Nanobody variants against a plasmid stabilization protein

The target was a plasmid stabilization protein from Flavobacteriales, or possibly one domain of it. Its site had two parts: a strand near the start of the chain, and a helical surface where hydrophobic side chains lay among acidic ones.

Target sequence: MEIVWSKEILRNYLGVLDYLFEHWSVKEIESFENTFDNLIARIKEHKEICPKSLLLNYRKCLIDKNNSLIYQEVNDVIFLIAIIDNKSLHQY

Starting nanobody: EVQVVESGGGLVQPGGSLRLSCAASGFTFDDILIYMGWYRQAPGNQHERVAIINKNGRTDYPDSVKGRFTISRDNAKNTGYLQMNSLKSEDTAVYYCATRVIHIRTAAETYWGQGTQVTVSS

Predicted complex (target, then binder):
């Protein structure tokens, strides 16, 4: 199962890490990374484990209390689309 | 494949200094190095993070080493360093370098070296 990072999720991921570096500690950075990595591993095992999002063909899963992953599966490829703030209004 | 190798460990007396090196290699042009970090593990304990430096040069340290340890990196060589000053017996541990990398065609990965022993003893 191939994972592909979009430009948007790369920007989102680095943004979350930059925020945690600036305002929190490495403990929070590690927690985010571990939770993210575990979620990706579960999606690789079961590509439809997360509920469908509001947009067609996207799926949405919590990463943690603050962040959710948006992804899409096409032809056995998992496209990582975005990380969104759970407290913000998003199109997903 | 990304490889990470530590060096510079050894035996030192309390109050002494050591400088550890972390050489990372095997990156492709698509790889994004997010940060390098130093971790330590004493027998029977979990890994403890002792320093981290991100791609922008921002650093963080736990209180146990703050002011005594300094992480730095040479971006041209993909090499990181940990300067350890005012060493104490509780700093005795195996020190591991870790490098966090995004591979755009797989998940993000953390690569660990084999570790280098630091012993602080009279």
């Amino acid at each position: 199962m191939e994972i592909v990072w979009s430009k948007e999720i790369l920007r989102n991921y680095l943004g979350v890490l930059d925020y945690l570096f600036e305002h929190w500690s490495v403990k929070e950075i590690e927690s985010f990374e571990n939770t993210f990595d575990n979620l990706i591993a579960r999606i690789k095992e079961h590509k439809e484990i997360c509920p469908k999002s509001l947009l067609l063909n996207y799926r949405k899963c919590l990463i943690d209390k603050n962040n959710s992953l948006i992804y899409q599966e096409v032809n056995d490829v998992i496209f990582l689309i975005a990380i969104i703030d759970n407290k913000s209004l998003h199109q997903y | 494949e990304v490889q990470v190798v530590e060096s510079g460990g050894g035996l030192v007396q309390p109050g002494g200094s050591l400088r550890l090196s972390c050489a990372a290699s095997g990156f492709t042009f698509d790889d994004i190095l997010i940060y390098m970090g130093w971790y330590r593990q004493a027998p029977g304990n979990q890994h403890e993070r002792v320093a981290i430096i991100n791609k922008n040069g921002r650093t963080d340290y736990p209180d146990s080493v703050k002011g005594r340890f300094t992480i730095s990196r040479d971006n041209a060589k993909n090499t990181g360093y940990l300067q350890m000053n005012s060493l104490k017996s509780e700093d005795t541990a195996v020190y591991y370098c870790a490098t966090r990398v995004i591979h755009i065609r797989t998940a993000a990965e953390t690569y660990w070296g084999q570790g280098t022993q630091v012993t602080v003893s009279s």

All structures and outcomes here were computed, and none was tested by experiment. Residues are numbered sequentially along each chain, without an antibody numbering scheme. Each trial made one or more changes to the reference, meaning the best design so far, and was compared with it. The starting nanobody was the first reference, with CDR1 and CDR2 facing the helical surface and CDR3 reaching from there to the strand.

In trial 1, Y35P in the binder's CDR1 produced looser predicted binding than the reference. The tyrosine had rested against target E33 and hydrogen-bonded to it, whereas the variant could not be placed reliably on the target. Proline has no hydrogen-bond donor and restricts the backbone, and either property could have been responsible.

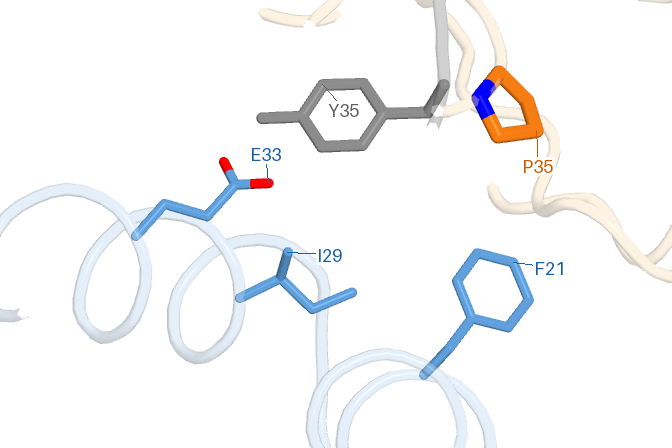
Y35P is shown near target F21, I29 and E33, with the old side chain gray, the new one orange and the target's residues blue. In every panel, a dashed line is a polar contact in that particular model; only those that persist from model to model count as bonds in the text.

Trial 2 combined I34D and R58H on the binder, and predicted affinity decreased. I34 had lain against target Y13, L14 and L17, and R58 against target F21 and E22. No dependable model of the new complex emerged. A charged aspartate would be expected to suit that hydrophobic patch poorly, but its effect could not be separated from that of the histidine.

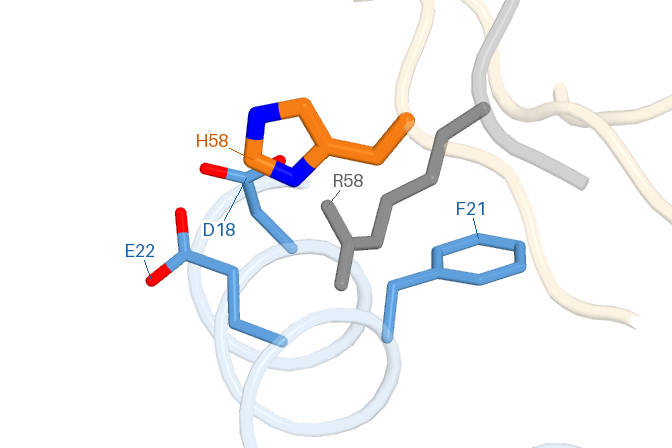
R58H is shown beside target D18, F21 and E22.

In trial 3, R100N with I102V pushed predicted binding downward. In CDR3, R100 had formed salt bridges with target E33 and D37 and a hydrogen bond to Y13, while I102 had nestled against target W5, L10 and Y13. The variant's position was uncertain. Both side chains became shorter and one lost its charge, so either change may have mattered.

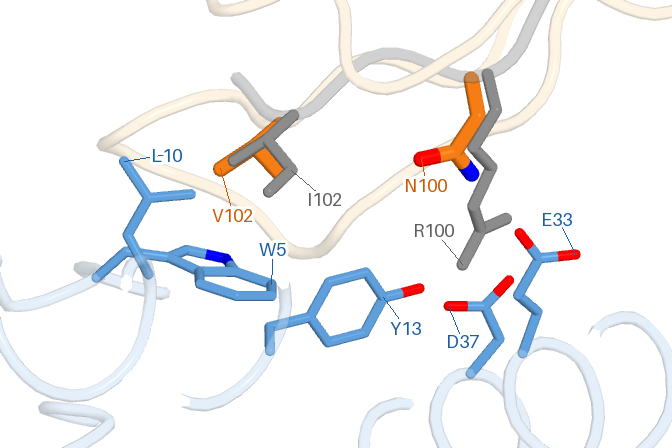
I102V and R100N are shown with target W5, L10, Y13, E33 and D37.

Trial 4 assessed R105S, and the computed verdict was detrimental. Binder R105 had made a salt bridge with E2 on the target's strand. The new contacts could not be established, but a short, neutral serine cannot replace such a charge pair, which probably explained the decline.

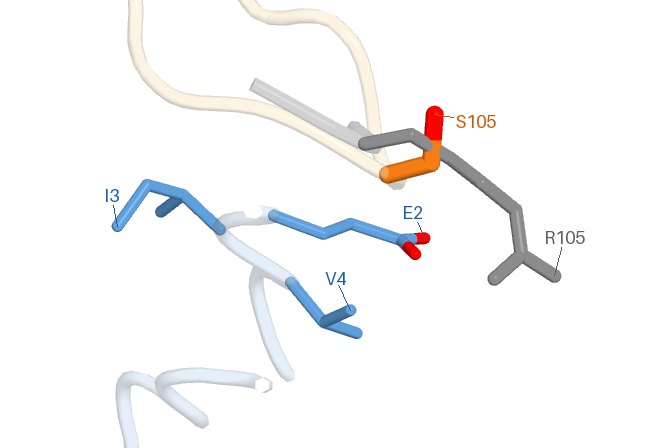
R105S is shown alongside target E2, I3 and V4.

In trial 5, I102P gave looser modelled binding than the reference. It removed the binder isoleucine that had touched target W5, L10 and Y13, and left no trustworthy arrangement to inspect. Proline may have covered this patch less well, or bent CDR3 just before the stretch that paired with the target's strand.

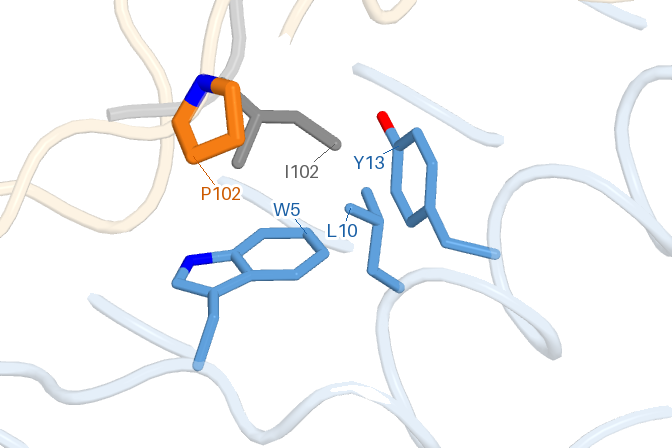
I102P is shown with target W5, L10 and Y13.

Trial 6 placed K55V on the binder, and predicted affinity roughly matched the reference. The lysine had touched target L14 and formed a salt bridge with D18, while valine kept no consistent contact. That bridge apparently added little, as can happen when charged groups are almost as well satisfied by water. The change was not kept.

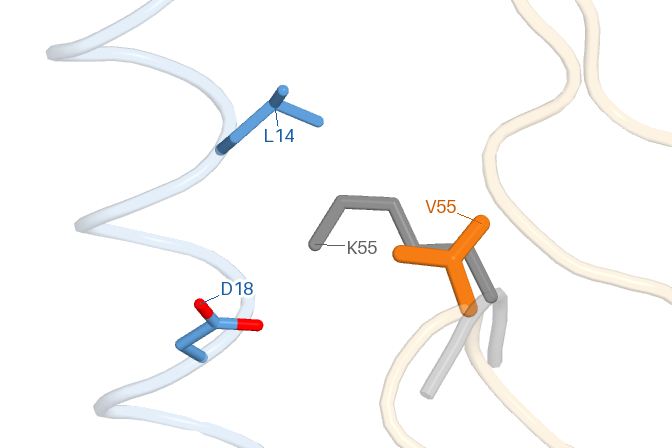
K55V is shown near target L14 and D18.

In trial 7, R100A moved predicted binding downward. Alanine could offer none of the binder arginine's polar links to target Y13, E33 and D37, and the variant found no convincing placement. As a single change, it suggested that this arginine mattered in its own right. The starting nanobody remained the reference.

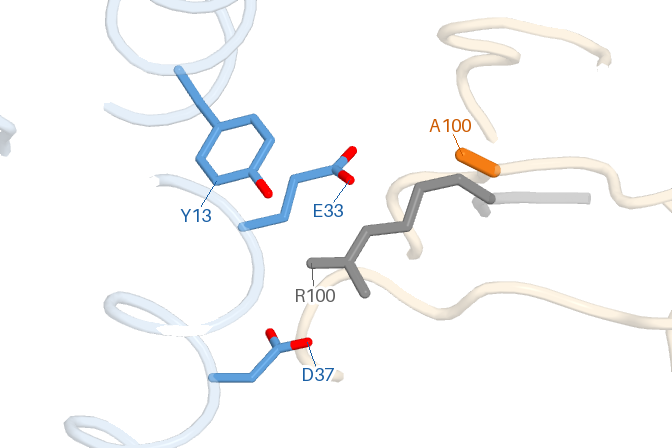
R100A is shown with target Y13, E33 and D37.

Trial 8 evaluated N54I in CDR2, and the change was predicted to be beneficial. Both residues lay against target F21, but nonpolar isoleucine was plausibly the better partner for an aromatic ring. The surroundings shifted too. Binder N56 gained a hydrogen bond to target D18, while binder I52 lost its contact with F21, K55 its salt bridge with D18, and D60 its hydrogen bond to the backbone of target V26. An interface could thus shed contacts and still rank higher. This variant became the reference.

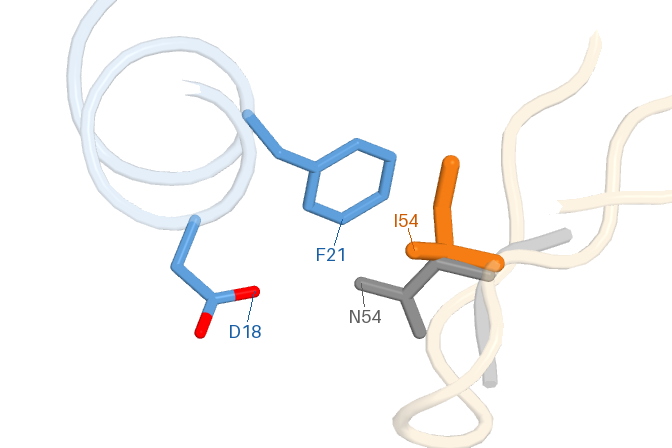
N54I is shown beside target D18 and F21.

In trial 9, R58I with R100K produced far looser predicted binding than the new reference. Binder R58 had leaned on target F21 and by now formed a salt bridge with E22, while R100 still engaged target Y13, E33 and D37. The variant's own contacts were unresolved. Isoleucine removed a charge, and lysine kept one but lacked arginine's broad hydrogen-bonding head. The large drop could not be assigned to either alone.

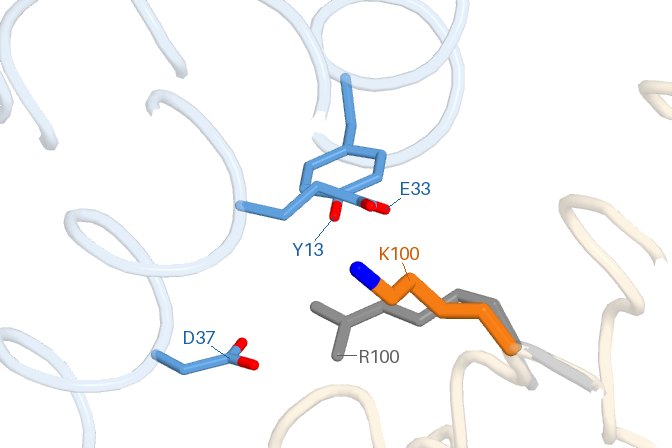
R100K is shown with target Y13, E33 and D37, with the variant laid onto the earlier design's pose.

Trial 10 paired R58I with D60L on the binder, and expected affinity fell. R58 had contacted target F21 and E22, and D60 had rested on target F21 and V26. The pair yielded no reliable complex. Hydrophobic side chains were evidently not welcome everywhere around F21, perhaps in part because the salt bridge to E22 was forfeited.

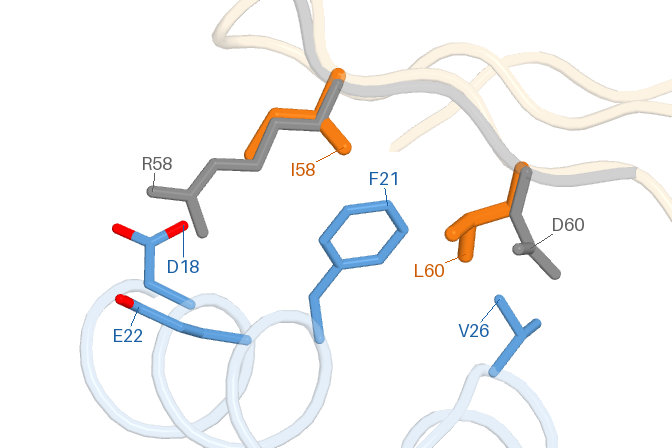
R58I and D60L are shown with target D18, F21, E22 and V26, with the variant laid onto the earlier design's pose.

In trial 11, I102W drove modelled binding downward. Binder I102 had fitted against target W5 and Y13, and where the tryptophan variant would sit remained unclear. Its large ring may have crowded the patch. Together with the proline result, this suggested that the position needed a particular shape as well as nonpolar character.

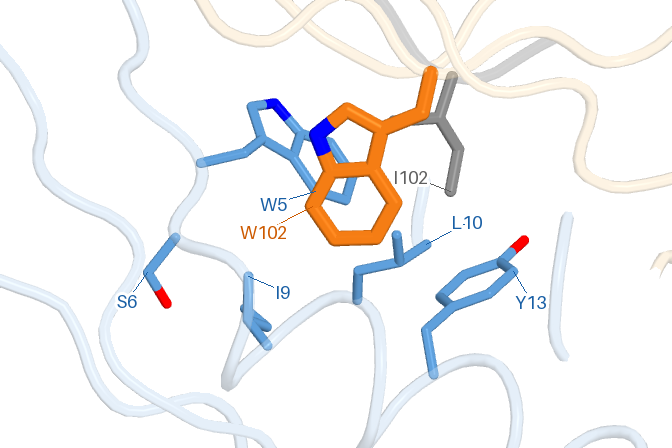
I102W is shown among target W5, S6, I9, L10 and Y13.

Trial 12 examined I34Y, and the prediction was unfavorable. In this reference, binder I34 only grazed target L14 and L17, so lost contacts hardly explained the result. Tyrosine may have been too bulky for the space, although the variant's model was too uncertain to show this.

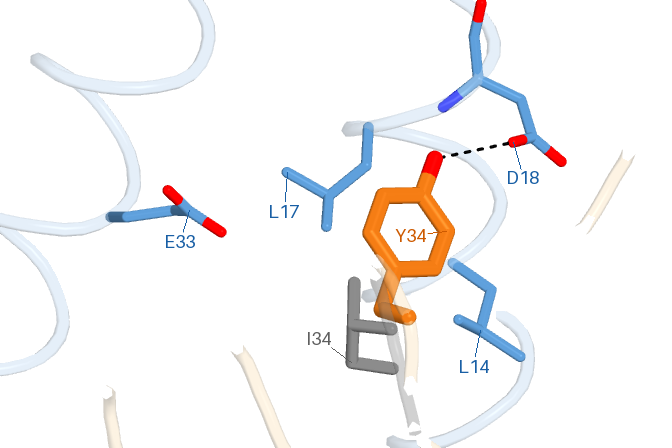
I34Y is shown with target L14, L17, D18 and E33.

In trial 13, R100W with I104V produced much looser computed binding than the reference. Binder R100 had bonded to target Y13, E33 and D37, and I104 had shared a backbone hydrogen bond with target W5. No credible bound arrangement was obtained. Valine can make the same backbone bond, whereas tryptophan cannot form salt bridges, so R100W was the likelier cause, though the trial did not isolate it.

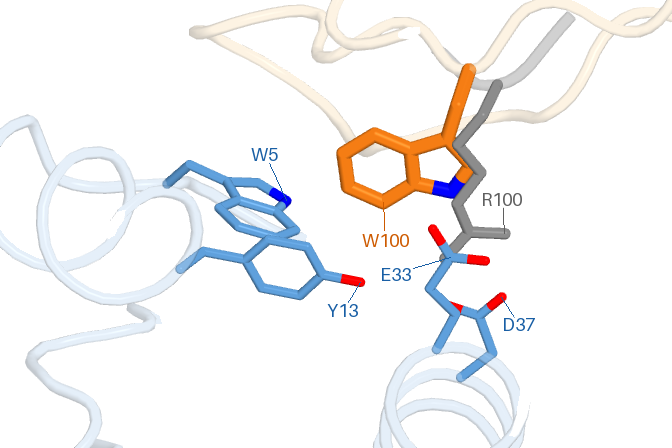
R100W is shown near target W5, Y13, E33 and D37.

Trial 14 introduced I104L on the binder, and predicted affinity increased. Leucine retained the backbone hydrogen bond with target W5 and also settled against that residue. Leucine and isoleucine are the same size but branch at different carbons, and that difference in shape probably let the side chain meet the tryptophan. The reference now carried N54I and I104L.

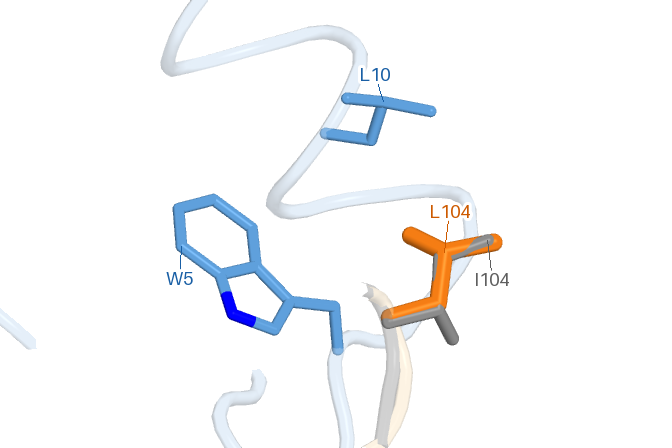
I104L is shown beside target W5 and L10.

In trial 15, the reversal I54N pushed predicted binding downward. Binder position 54 touched target F21 with either residue, so the mere presence of a contact did not explain the difference. The result agreed with trial 8 in suggesting that the ring preferred a nonpolar neighbor here, and I54 stayed.

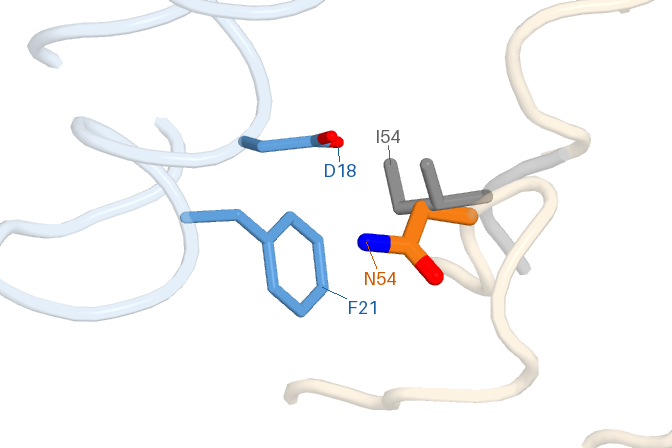
I54N is shown with target D18 and F21.

Trial 16 assessed Y35H, and the computed verdict was strongly beneficial. Like the tyrosine, binder H35 lay against target E33 and hydrogen-bonded to it, so the contacts did not account for so large a gain. The smaller ring may have offered its donor at a better distance or angle, while proline had offered none. Y35H joined N54I and I104L in the reference.

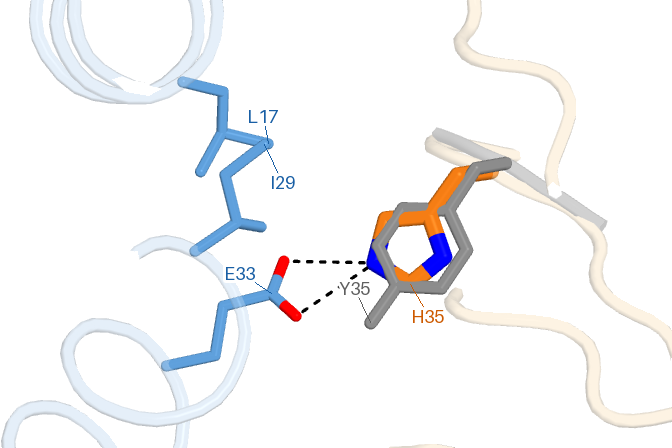
Y35H is shown near target L17, I29 and E33.

In trial 17, T59Y with T106R in the binder produced tighter predicted binding. Position 59 only brushed target F21, before and after. R106 kept the threonine's backbone pairing with target I3 and added a backbone hydrogen bond to target W5, and binder H103 gained one to W5 as well. The new bonds hinted at a closer fit between CDR3 and the strand, but neither change was tried alone. Both were carried forward.

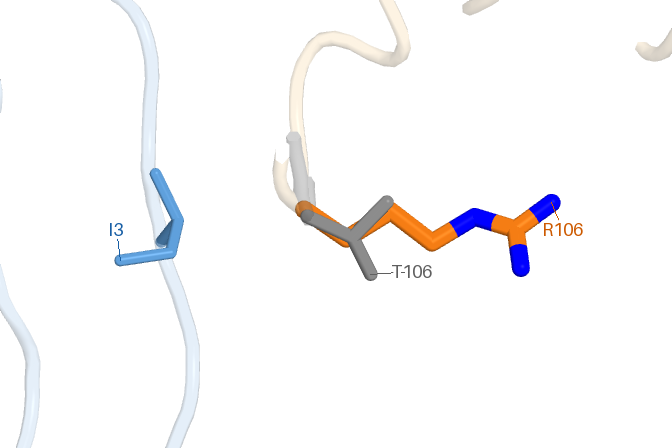
T106R is shown alongside target I3.

Trial 18 put H103I on the binder, and modelled affinity decreased sharply. The histidine's backbone hydrogen bond to target W5 gave way to a glancing contact, and a new contact between binder I34 and target Y13 did not compensate. Isoleucine branches close to the main chain and may have altered the shape of the loop, which is one way a side chain can affect a backbone bond. H103 was retained.

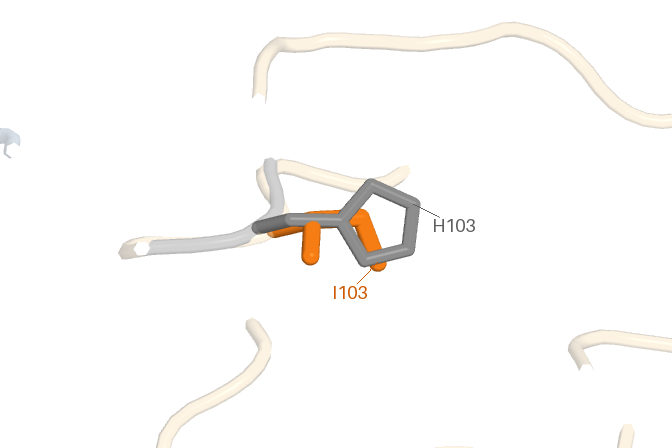
H103I is shown with no target residue close enough to be drawn.

In trial 19, Y59F left predicted binding essentially where it was. Either ring at this binder position made only marginal contact with target F21, so the tyrosine's hydroxyl appeared to contribute little. The reference kept Y59.

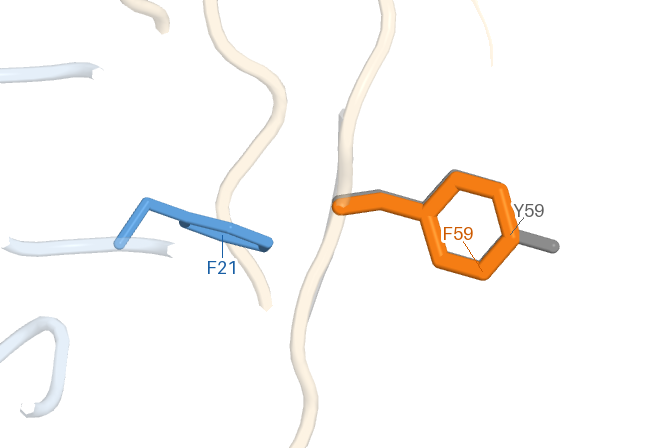
Y59F is shown near target F21.

The best design overall was the variant from trial 17, carrying Y35H, N54I, T59Y, I104L and T106R. Its predicted binding was far better than that of the starting nanobody, and its interface was modelled with confidence.

Final nanobody: EVQVVESGGGLVQPGGSLRLSCAASGFTFDDILIHMGWYRQAPGNQHERVAIIIKNGRYDYPDSVKGRFTISRDNAKNTGYLQMNSLKSEDTAVYYCATRVIHLRRAAETYWGQGTQVTVSS

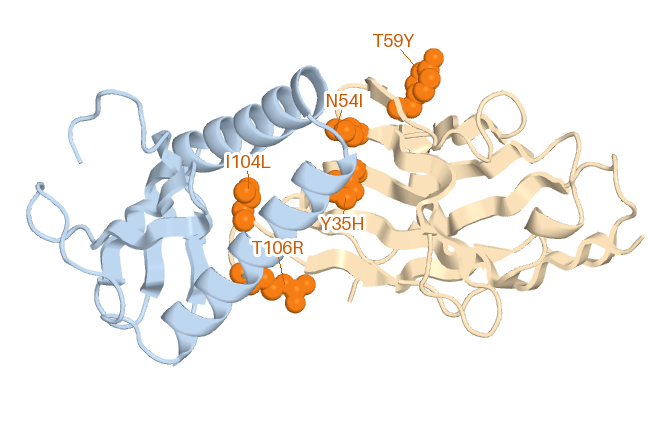
The whole final complex is shown with the target pale blue, the binder pale orange and the side chains that differ from the start as orange spheres.

Taken together, the predictions favored positive charges and hydrogen-bond donors opposite the target's acidic residues. The clearest cases were binder R100 facing target E33 and D37, binder R105 facing E2, and binder H35 facing E33. In the final model, binder R58 also paired with target E22, framework residues Y39 and R49 engaged target E30, and binder N56 bonded to target D18, though none of these was tested alone. Not every charge pair counted, since binder K55 could be replaced with little effect.

On the hydrophobic patches, the predictions favored medium-sized aliphatic side chains on the binder: isoleucine at 54 against target F21, at 34 against L14 and at 102 against W5, L10 and Y13, with leucine at 104 against W5. They also favored a CDR3 that bonded along the target's strand at I3 and W5, using binder H103, L104 and R106. Binder position 59 accepted tyrosine or phenylalanine.

The changes to avoid, as far as the predictions went, were proline at binder position 35 or 102, a bulky aromatic at 34 or 102, asparagine at 54, isoleucine at 103 and serine at 105. Every variant that gave up R58 or R100 also ranked lower, although R58 was only ever changed together with another residue.